# Antibody mutations against chaperone modulatory protein CbpM

The target was CbpM from Betaproteobacteria: MSEHEIKTQFTLEELARLCAVEQEWVVHHVEEGLLIAAAGEPRFTVTTLVRARRIRQIERDYDAVPELAALVADLLEELDARRSHSR

The starting antibody Fv, numbered sequentially along each chain, was: VH: QVQLVQSGAEVKKPGASVKVSCRASGYNFTRFIYSWVRQAPGQGLEWMGWINPADGSTDYSQKLQGRVTMTTDTSTNTVYMELRTLQSDDTAVYYCARSPKTEDSSGAHGSLNVWGQGTTVTVSS VL: DVVMTQSPLSLPVTLGQPASISCRSSQSLVDSYGNNYLNWFQQGPGQSPRRLIYKASTRSSGVPDRFSGSGSGTDFTLKISRVEAEDVGVYYCMQSLQYPLTFGGGTKVEIK

This is the structural model for those sequences.
Amino acid sequence: MSEHEIKTQFTLEELARLCAVEQEWVVHHVEEGLLIAAAGEPRFTVTTLVRARRIRQIERDYDAVPELAALVADLLEELDARRSHSR
Amino acid sequence: QVQLVQSGAEVKKPGASVKVSCRASGYNFTRFIYSWVRQAPGQGLEWMGWINPADGSTDYSQKLQGRVTMTTDTSTNTVYMELRTLQSDDTAVYYCARSPKTEDSSGAHGSLNVWGQGTTVTVSS
Amino acid sequence: DVVMTQSPLSLPVTLGQPASISCRSSQSLVDSYGNNYLNWFQQGPGQSPRRLIYKASTRSSGVPDRFSGSGSGTDFTLKISRVEAEDVGVYYCMQSLQYPLTFGGGTKVEIK
């Protein structure tokens, strides 16, 4: 892990590891449109990593179904954007 | 929960038009693209085209180009398909179906993972 | 357009026995990353289609594990390990590598 190599994209395996989930969890969330993936590796961006961790946390903390967790993540992303903009 | 609910059956005469609606619920409407697929009586499935509600872009099958128009209303999470100049061989069940978007827009990488209940359109004189 | 050919057209099966459906495409369905864009759908009597398998071998959520997909390139197979009464209907393969999306002609599965 070198400082010359700023990682901005992740494979499916890398994303799953960084979110502490099974690869099947990631695949399911992509198929339901809750996460966005490119057709080939590396499939995921830093923005998607942050979103995936947030969704996973909401699912675990509130026992939420994936669609509800993603809705909450959408709303939190909108609030973050407004706070940044209104400064 | 996640569902697509279509408008009711239609009976039309040759030369008329039909507009079928497909209302999405239980998920973020604009994160998917929507295809229309039809099935003539006793026949297989025929893809008609897709629409992306995020930007309104469409792609229609060459067979139907010029006769079909697809639109969306994001305020009601609804997709519309209008087929003009109807003929008897347009008699079919019309389905809407969604697919996930890919970030790579170079091909048809999504699969039709949720389908509406179908709308029967009968064209008879 | 990619032509999809299914066989058999009709498949009478005995409850509890295996069933196998073949699908062949007129061109390879594999992309440069090794993904096979072949999908399987089931349409029960009077119902809309339901996706069973995508990317040739991945089961959709909620699909029983008695359904499995295999194959690569141009030749694909759907297998049902032990047919149940609810498995009746017409099965379609579909390629989703390129537009227009194209379907096989269907295989009618029925209990004999």

All structures and binding outcomes described here were predicted by computation, not measured.

## Heavy-chain Asn28Thr + Phe32Leu

In predicted binding, Asn28Thr + Phe32Leu in CDR-H1 improved on the starting antibody. Asn28 had only grazed target Asp74, whereas Thr28 hydrogen-bonded to the backbone of target Glu32 and rested against Leu34. Leucine kept the phenylalanine's contacts with target Glu32 and Gly33. The pose shifted, bringing heavy-chain Tyr27 against target Ala70 and Leu71, with a hydrogen bond to Asp74. This candidate became the working design.

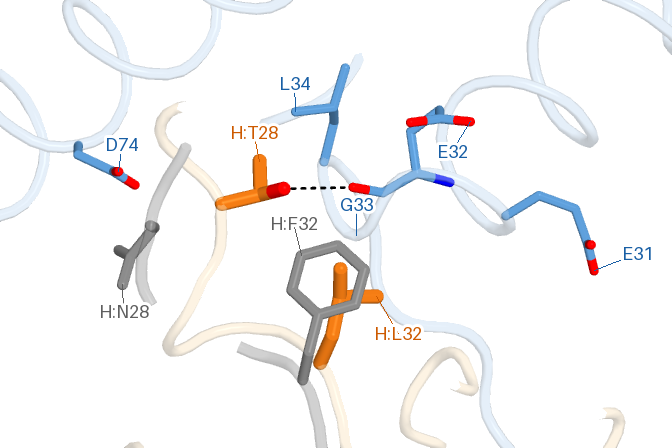
Heavy-chain Asn28Thr + Phe32Leu near target Glu32, Gly33, Leu34 and Asp74, with old side chains gray, new ones orange and target residues blue. In every panel, a dashed line is a polar contact in that particular model; the text counts only contacts that most of the models share.

## Heavy-chain Pro100Arg

The Pro100Arg candidate was expected to bind more weakly than the working design. This CDR-H3 proline had lain against target Glu31; arginine instead reached target Val30 and the Ala37 backbone. Heavy-chain Asn113 lost its hydrogen bond to the target Glu31 backbone, a cost the new contacts apparently did not repay.

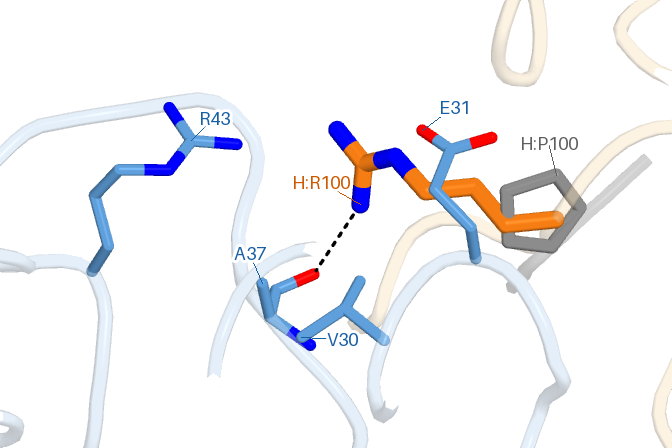
Heavy-chain Pro100Arg with target Val30, Glu31, Ala37 and Arg43.

## Heavy-chain Lys101Phe + Glu103Met

According to the prediction, Lys101Phe + Glu103Met made the antibody worse at holding CbpM. Lysine had brushed a target loop, and phenylalanine found no stable partner. Glu103 had packed against target Ile36 and Ala38 and shared a backbone hydrogen bond with Ala37, but methionine scarcely reached this loop. Loosening of CDR-H3 was a plausible cause.

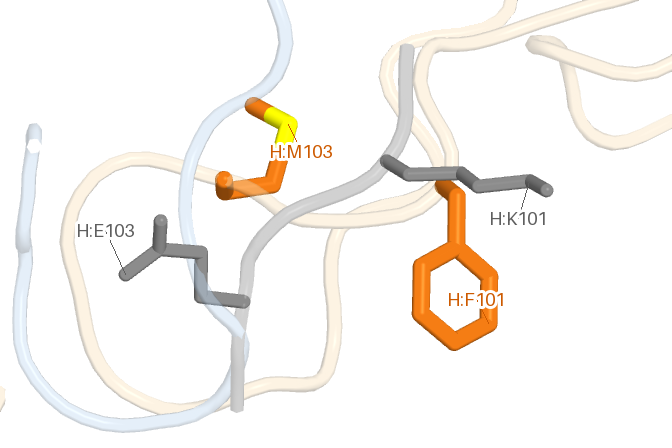
Heavy-chain Lys101Phe + Glu103Met, with the old binder laid onto the new pose.

## Heavy-chain Leu32Phe + Ile33Val

Leu32Phe + Ile33Val rendered the antibody a less potent binder in the model. Phenylalanine touched target Glu32 and Gly33 as leucine had, and heavy-chain position 33 made no lasting contact either way. However, heavy-chain Tyr27 lost its hold on target Ala70, Leu71 and Asp74, suggesting that the pair altered how CDR-H1 sat.

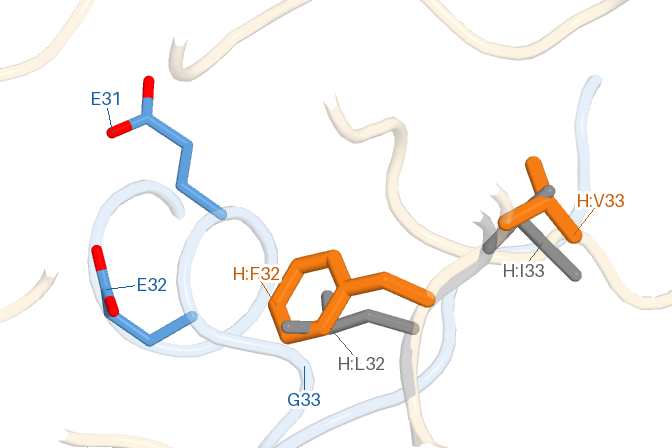
Heavy-chain Leu32Phe + Ile33Val with target Glu31, Glu32 and Gly33.

## Heavy-chain Pro100Asp

The Pro100Asp candidate was predicted to perform far worse than the working design. No reliable binding geometry emerged. Since proline had rested on target Glu31, a carboxylate here may have been repelled.

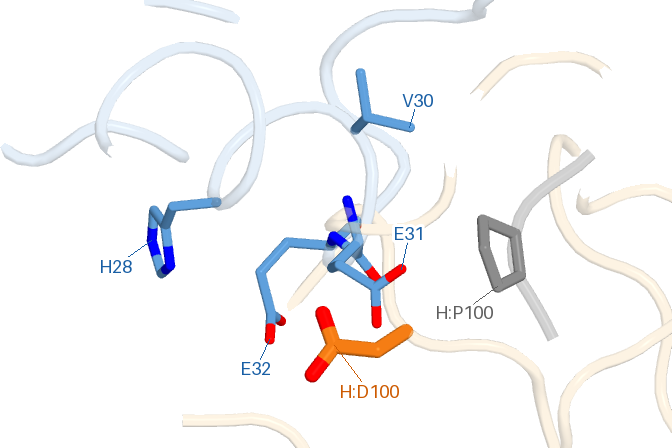
Heavy-chain Pro100Asp laid onto the earlier pose, with target His28, Val30, Glu31 and Glu32.

## Heavy-chain Arg98His + light-chain Tyr37Glu

For heavy-chain Arg98His + light-chain Tyr37Glu, computed binding was much lower. Arg98 in CDR-H3 had formed a salt bridge with target Glu32 and a hydrogen bond to the Glu31 backbone; Tyr37 in CDR-L1 had no lasting contact. The candidate could not be placed with confidence. Removing a positive charge while adding a negative one probably suited this acidic site poorly.

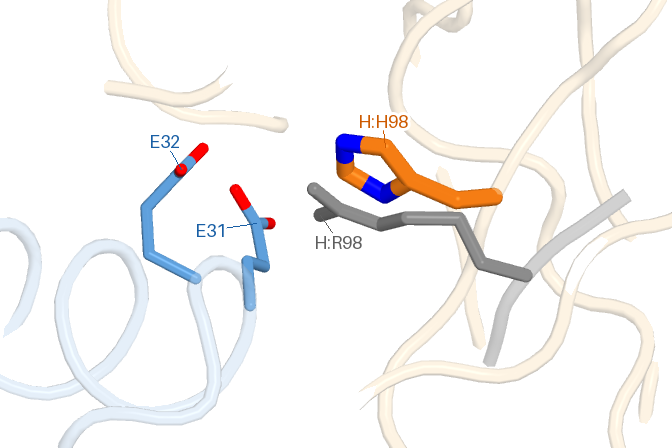
Heavy-chain Arg98His with target Glu31 and Glu32.

## Heavy-chain Leu32Lys

In modelled binding, Leu32Lys was a large step backward. Leucine had fitted against target Glu32 and Gly33, while lysine yielded no trustworthy pose. Despite the nearby acids, this position seemed to need nonpolar packing more than complementary charge.

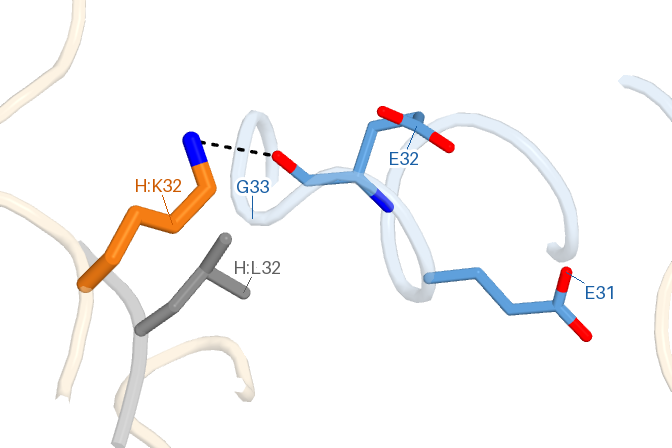
Heavy-chain Leu32Lys with target Glu31, Glu32 and Gly33.

## Heavy-chain Gly110Leu

The Gly110Leu candidate was expected to bind more strongly and became the working design. Neither residue at this CDR-H3 position touched the target consistently, so contacts did not explain the gain. Replacing a flexible glycine may have steadied the loop.

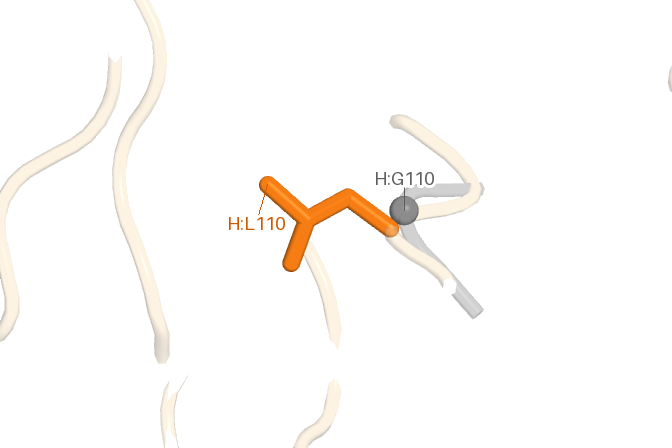
Heavy-chain Gly110Leu, with no target residue close enough to draw.

## Heavy-chain Asp55Ser

By prediction, Asp55Ser left the antibody no better or worse at holding CbpM, and it was not retained. Neither side chain steadily engaged the target from this CDR-H2 position.

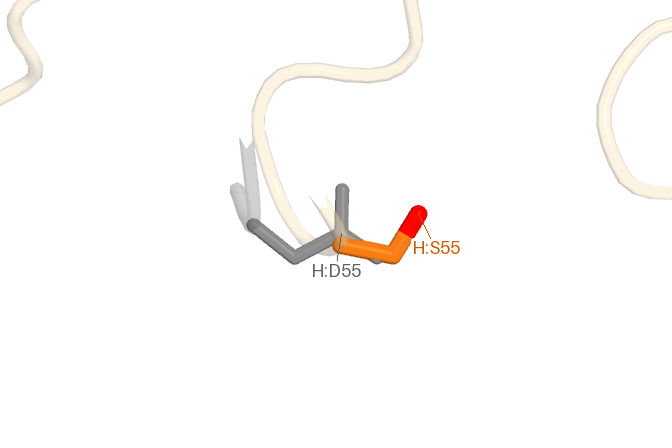
Heavy-chain Asp55Ser, with no target residue close enough to draw.

## Heavy-chain Asn113Ser + light-chain Tyr33Thr

Heavy-chain Asn113Ser + light-chain Tyr33Thr rendered the antibody far less potent in computed binding. Asn113 in CDR-H3 had hydrogen-bonded to both backbone and side chain of target Glu31, and Tyr33 in CDR-L1 had covered target Gly40. Both shorter replacements only skimmed the surface, and heavy-chain Arg98 lost its bond to the target Glu31 backbone. Either mutation could have contributed.

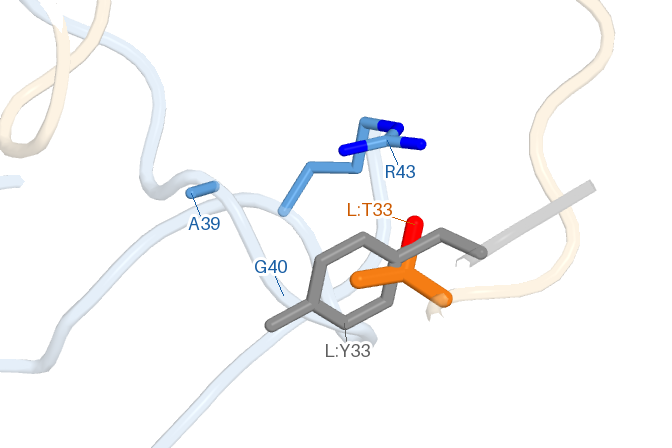
Light-chain Tyr33Thr with target Ala39, Gly40 and Arg43.

## Heavy-chain Thr28Asp

Against CbpM, Thr28Asp was predicted to perform worse than the working design. Threonine's contacts with target Glu32 and Leu34 disappeared, and the new carboxylate lay near target Asp74, where repulsion was a likely penalty.

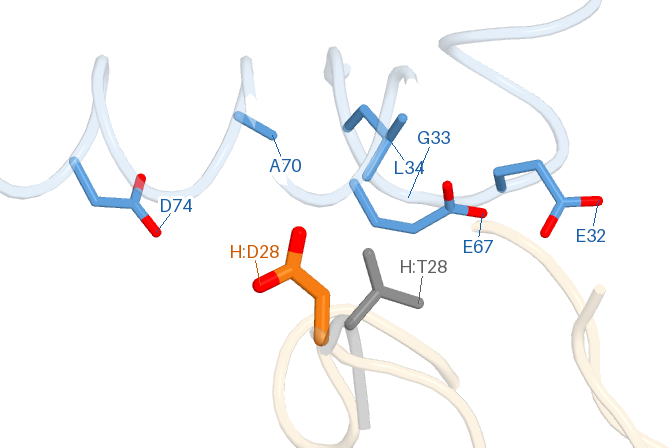
Heavy-chain Thr28Asp with target Glu32, Leu34 and Asp74.

## Heavy-chain Lys101Thr

For Lys101Thr, predicted binding held steady. Like lysine, threonine only brushed target Ile36, consistent with a peripheral role. The working design kept its lysine.

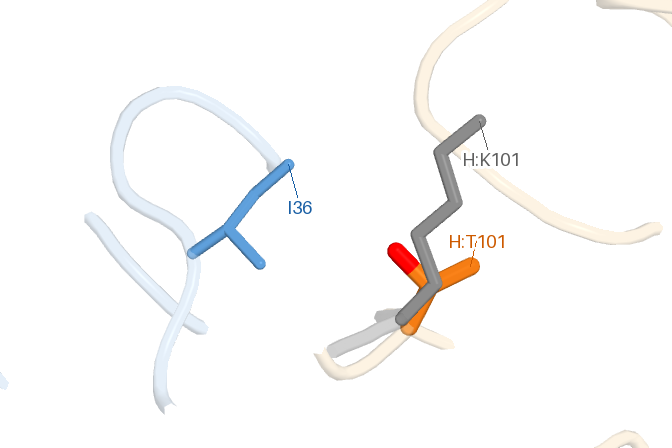
Heavy-chain Lys101Thr with target Ile36.

## Heavy-chain Thr28Met

In computed binding, Thr28Met was neither a gain nor a loss. Methionine gave up the hydrogen bond to the target Glu32 backbone but lay against target Leu34 and Ala70, which may have compensated. Threonine stayed.

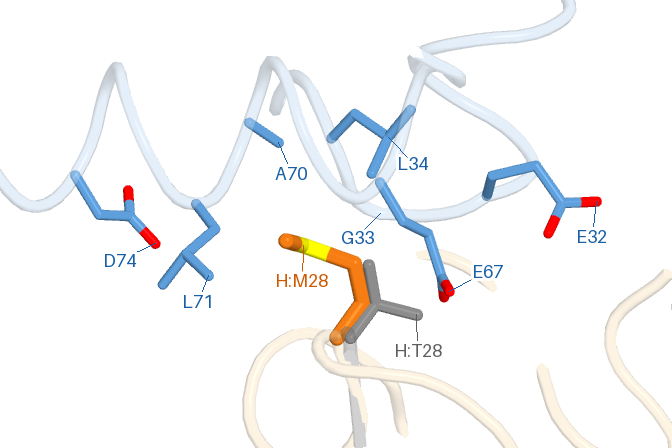
Heavy-chain Thr28Met with target Glu32, Leu34 and Ala70.

## Heavy-chain Arg98Tyr

The Arg98Tyr candidate was expected to bind far more weakly. Tyrosine hydrogen-bonded to target Glu32, but the salt bridge and the bond to the Glu31 backbone vanished. Heavy-chain Tyr27, Thr28 and Asn113 also lost hydrogen bonds, while the chain's amino terminus gained contacts. Arginine appeared to anchor the surrounding network.

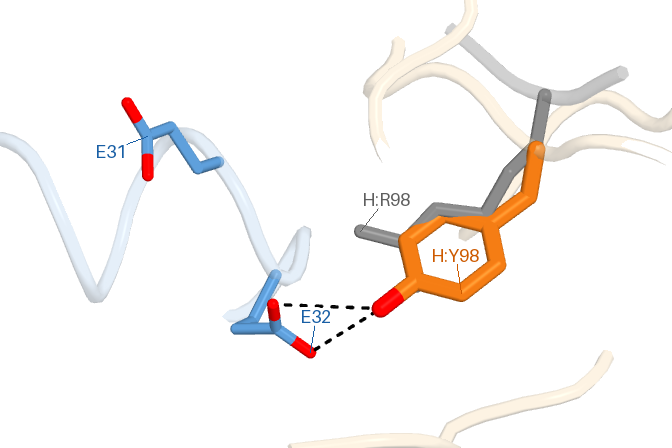
Heavy-chain Arg98Tyr with target Glu31 and Glu32.

## Heavy-chain Leu32Asn + Asp104Phe

According to the prediction, Leu32Asn + Asp104Phe made the antibody much worse at holding CbpM. Leucine had rested on target Gly33, and Asp104 in CDR-H3 had grazed target Ala39. No dependable pose remained. The result echoed Leu32Lys, although the phenylalanine could also have been responsible.

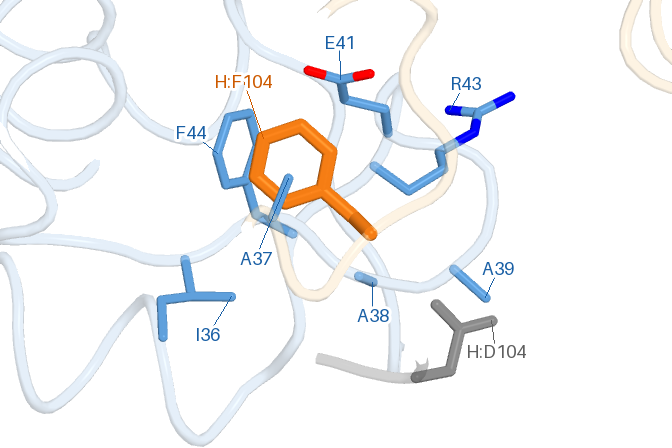
Heavy-chain Asp104Phe laid onto the earlier pose, with target Ala38, Ala39, Glu41 and Arg43.

## Heavy-chain Thr28Asn

The Thr28Asn reversion left the antibody neither more nor less potent in modelled binding and was not adopted. Asparagine kept the hydrogen bond to the target Glu32 backbone, added another to its side chain, and touched target Glu67 instead of Leu34. This tolerance hinted that Phe32Leu had mattered more in the first candidate, although it was never tested alone.

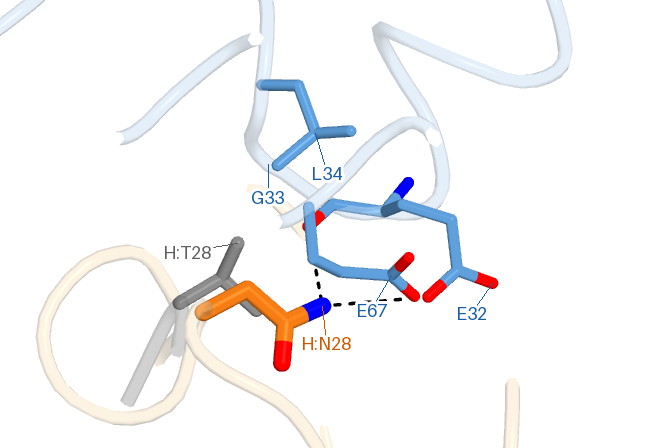
Heavy-chain Thr28Asn with target Glu32, Gly33, Leu34 and Glu67.

## Heavy-chain Thr102Glu

The Thr102Glu candidate was predicted to perform better and became the working design. This CDR-H3 threonine had skimmed target Ile36 through Ala38. Glutamate packed against target Ala39 and formed a salt bridge with Arg43, while light-chain Tyr33 and Asn35 also engaged target Ala39. Negative charge probably helped here because it faced a basic partner.

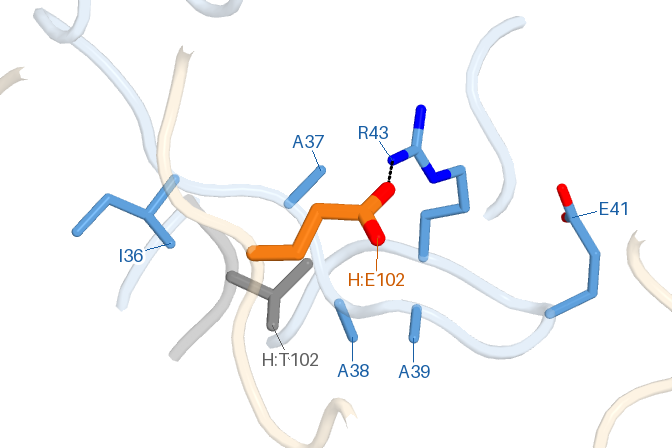
Heavy-chain Thr102Glu with target Ile36, Ala37, Ala38, Ala39 and Arg43.

## Light-chain Lys55Asp

For Lys55Asp in CDR-L2, predicted binding was lower. Lysine had sat near the like-charged target Arg43, but the shorter aspartate hardly reached it and formed no salt bridge. Heavy-chain Leu32 also lost contact with target Glu32. The local contacts did not clearly explain the loss.

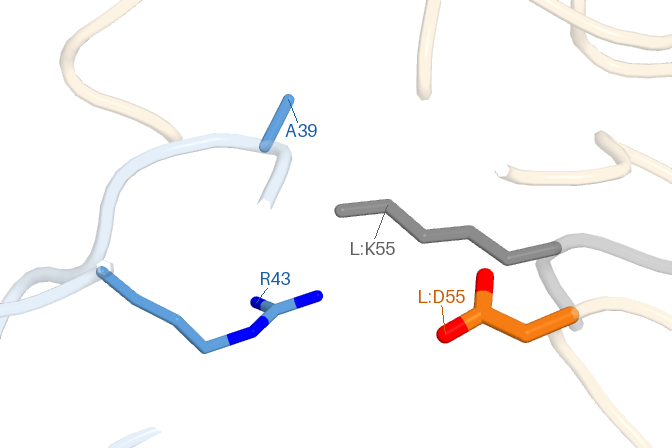
Light-chain Lys55Asp with target Ala39 and Arg43.

## The final design and what the predictions favored

The best design carried heavy-chain Asn28Thr + Phe32Leu + Thr102Glu + Gly110Leu and was predicted to bind far better than the start, with a confidently modelled interface.

Its sequence was: VH: QVQLVQSGAEVKKPGASVKVSCRASGYTFTRLIYSWVRQAPGQGLEWMGWINPADGSTDYSQKLQGRVTMTTDTSTNTVYMELRTLQSDDTAVYYCARSPKEEDSSGAHLSLNVWGQGTTVTVSS VL: DVVMTQSPLSLPVTLGQPASISCRSSQSLVDSYGNNYLNWFQQGPGQSPRRLIYKASTRSSGVPDRFSGSGSGTDFTLKISRVEAEDVGVYYCMQSLQYPLTFGGGTKVEIK

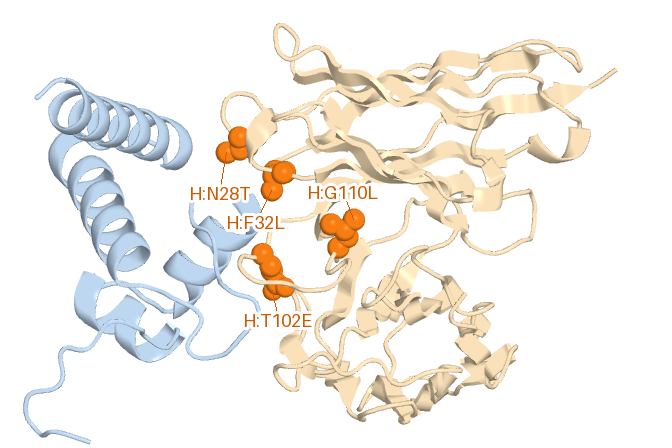
The final complex, with target pale blue, binder pale orange and side chains differing from the start as orange spheres.

The predictions favored anchoring target Glu31 and Glu32 with heavy-chain Arg98, supported by Pro100 and the hydrogen bonds of Asn113. They preferred nonpolar leucine at heavy-chain position 32 and accepted several uncharged residues at 28, while heavy-chain Tyr27 and Arg31 held target Asp74. Along the target loop, they favored heavy-chain Glu102 facing target Arg43, with backbone pairing from heavy-chain Glu103 and packing from light-chain Tyr33. Heavy-chain Leu110 helped without steady contact.

The predictions disfavored acids at heavy-chain 28 and 100, lysine at 32, arginine at 100, replacement of Arg98, and charge reversal at light-chain 55.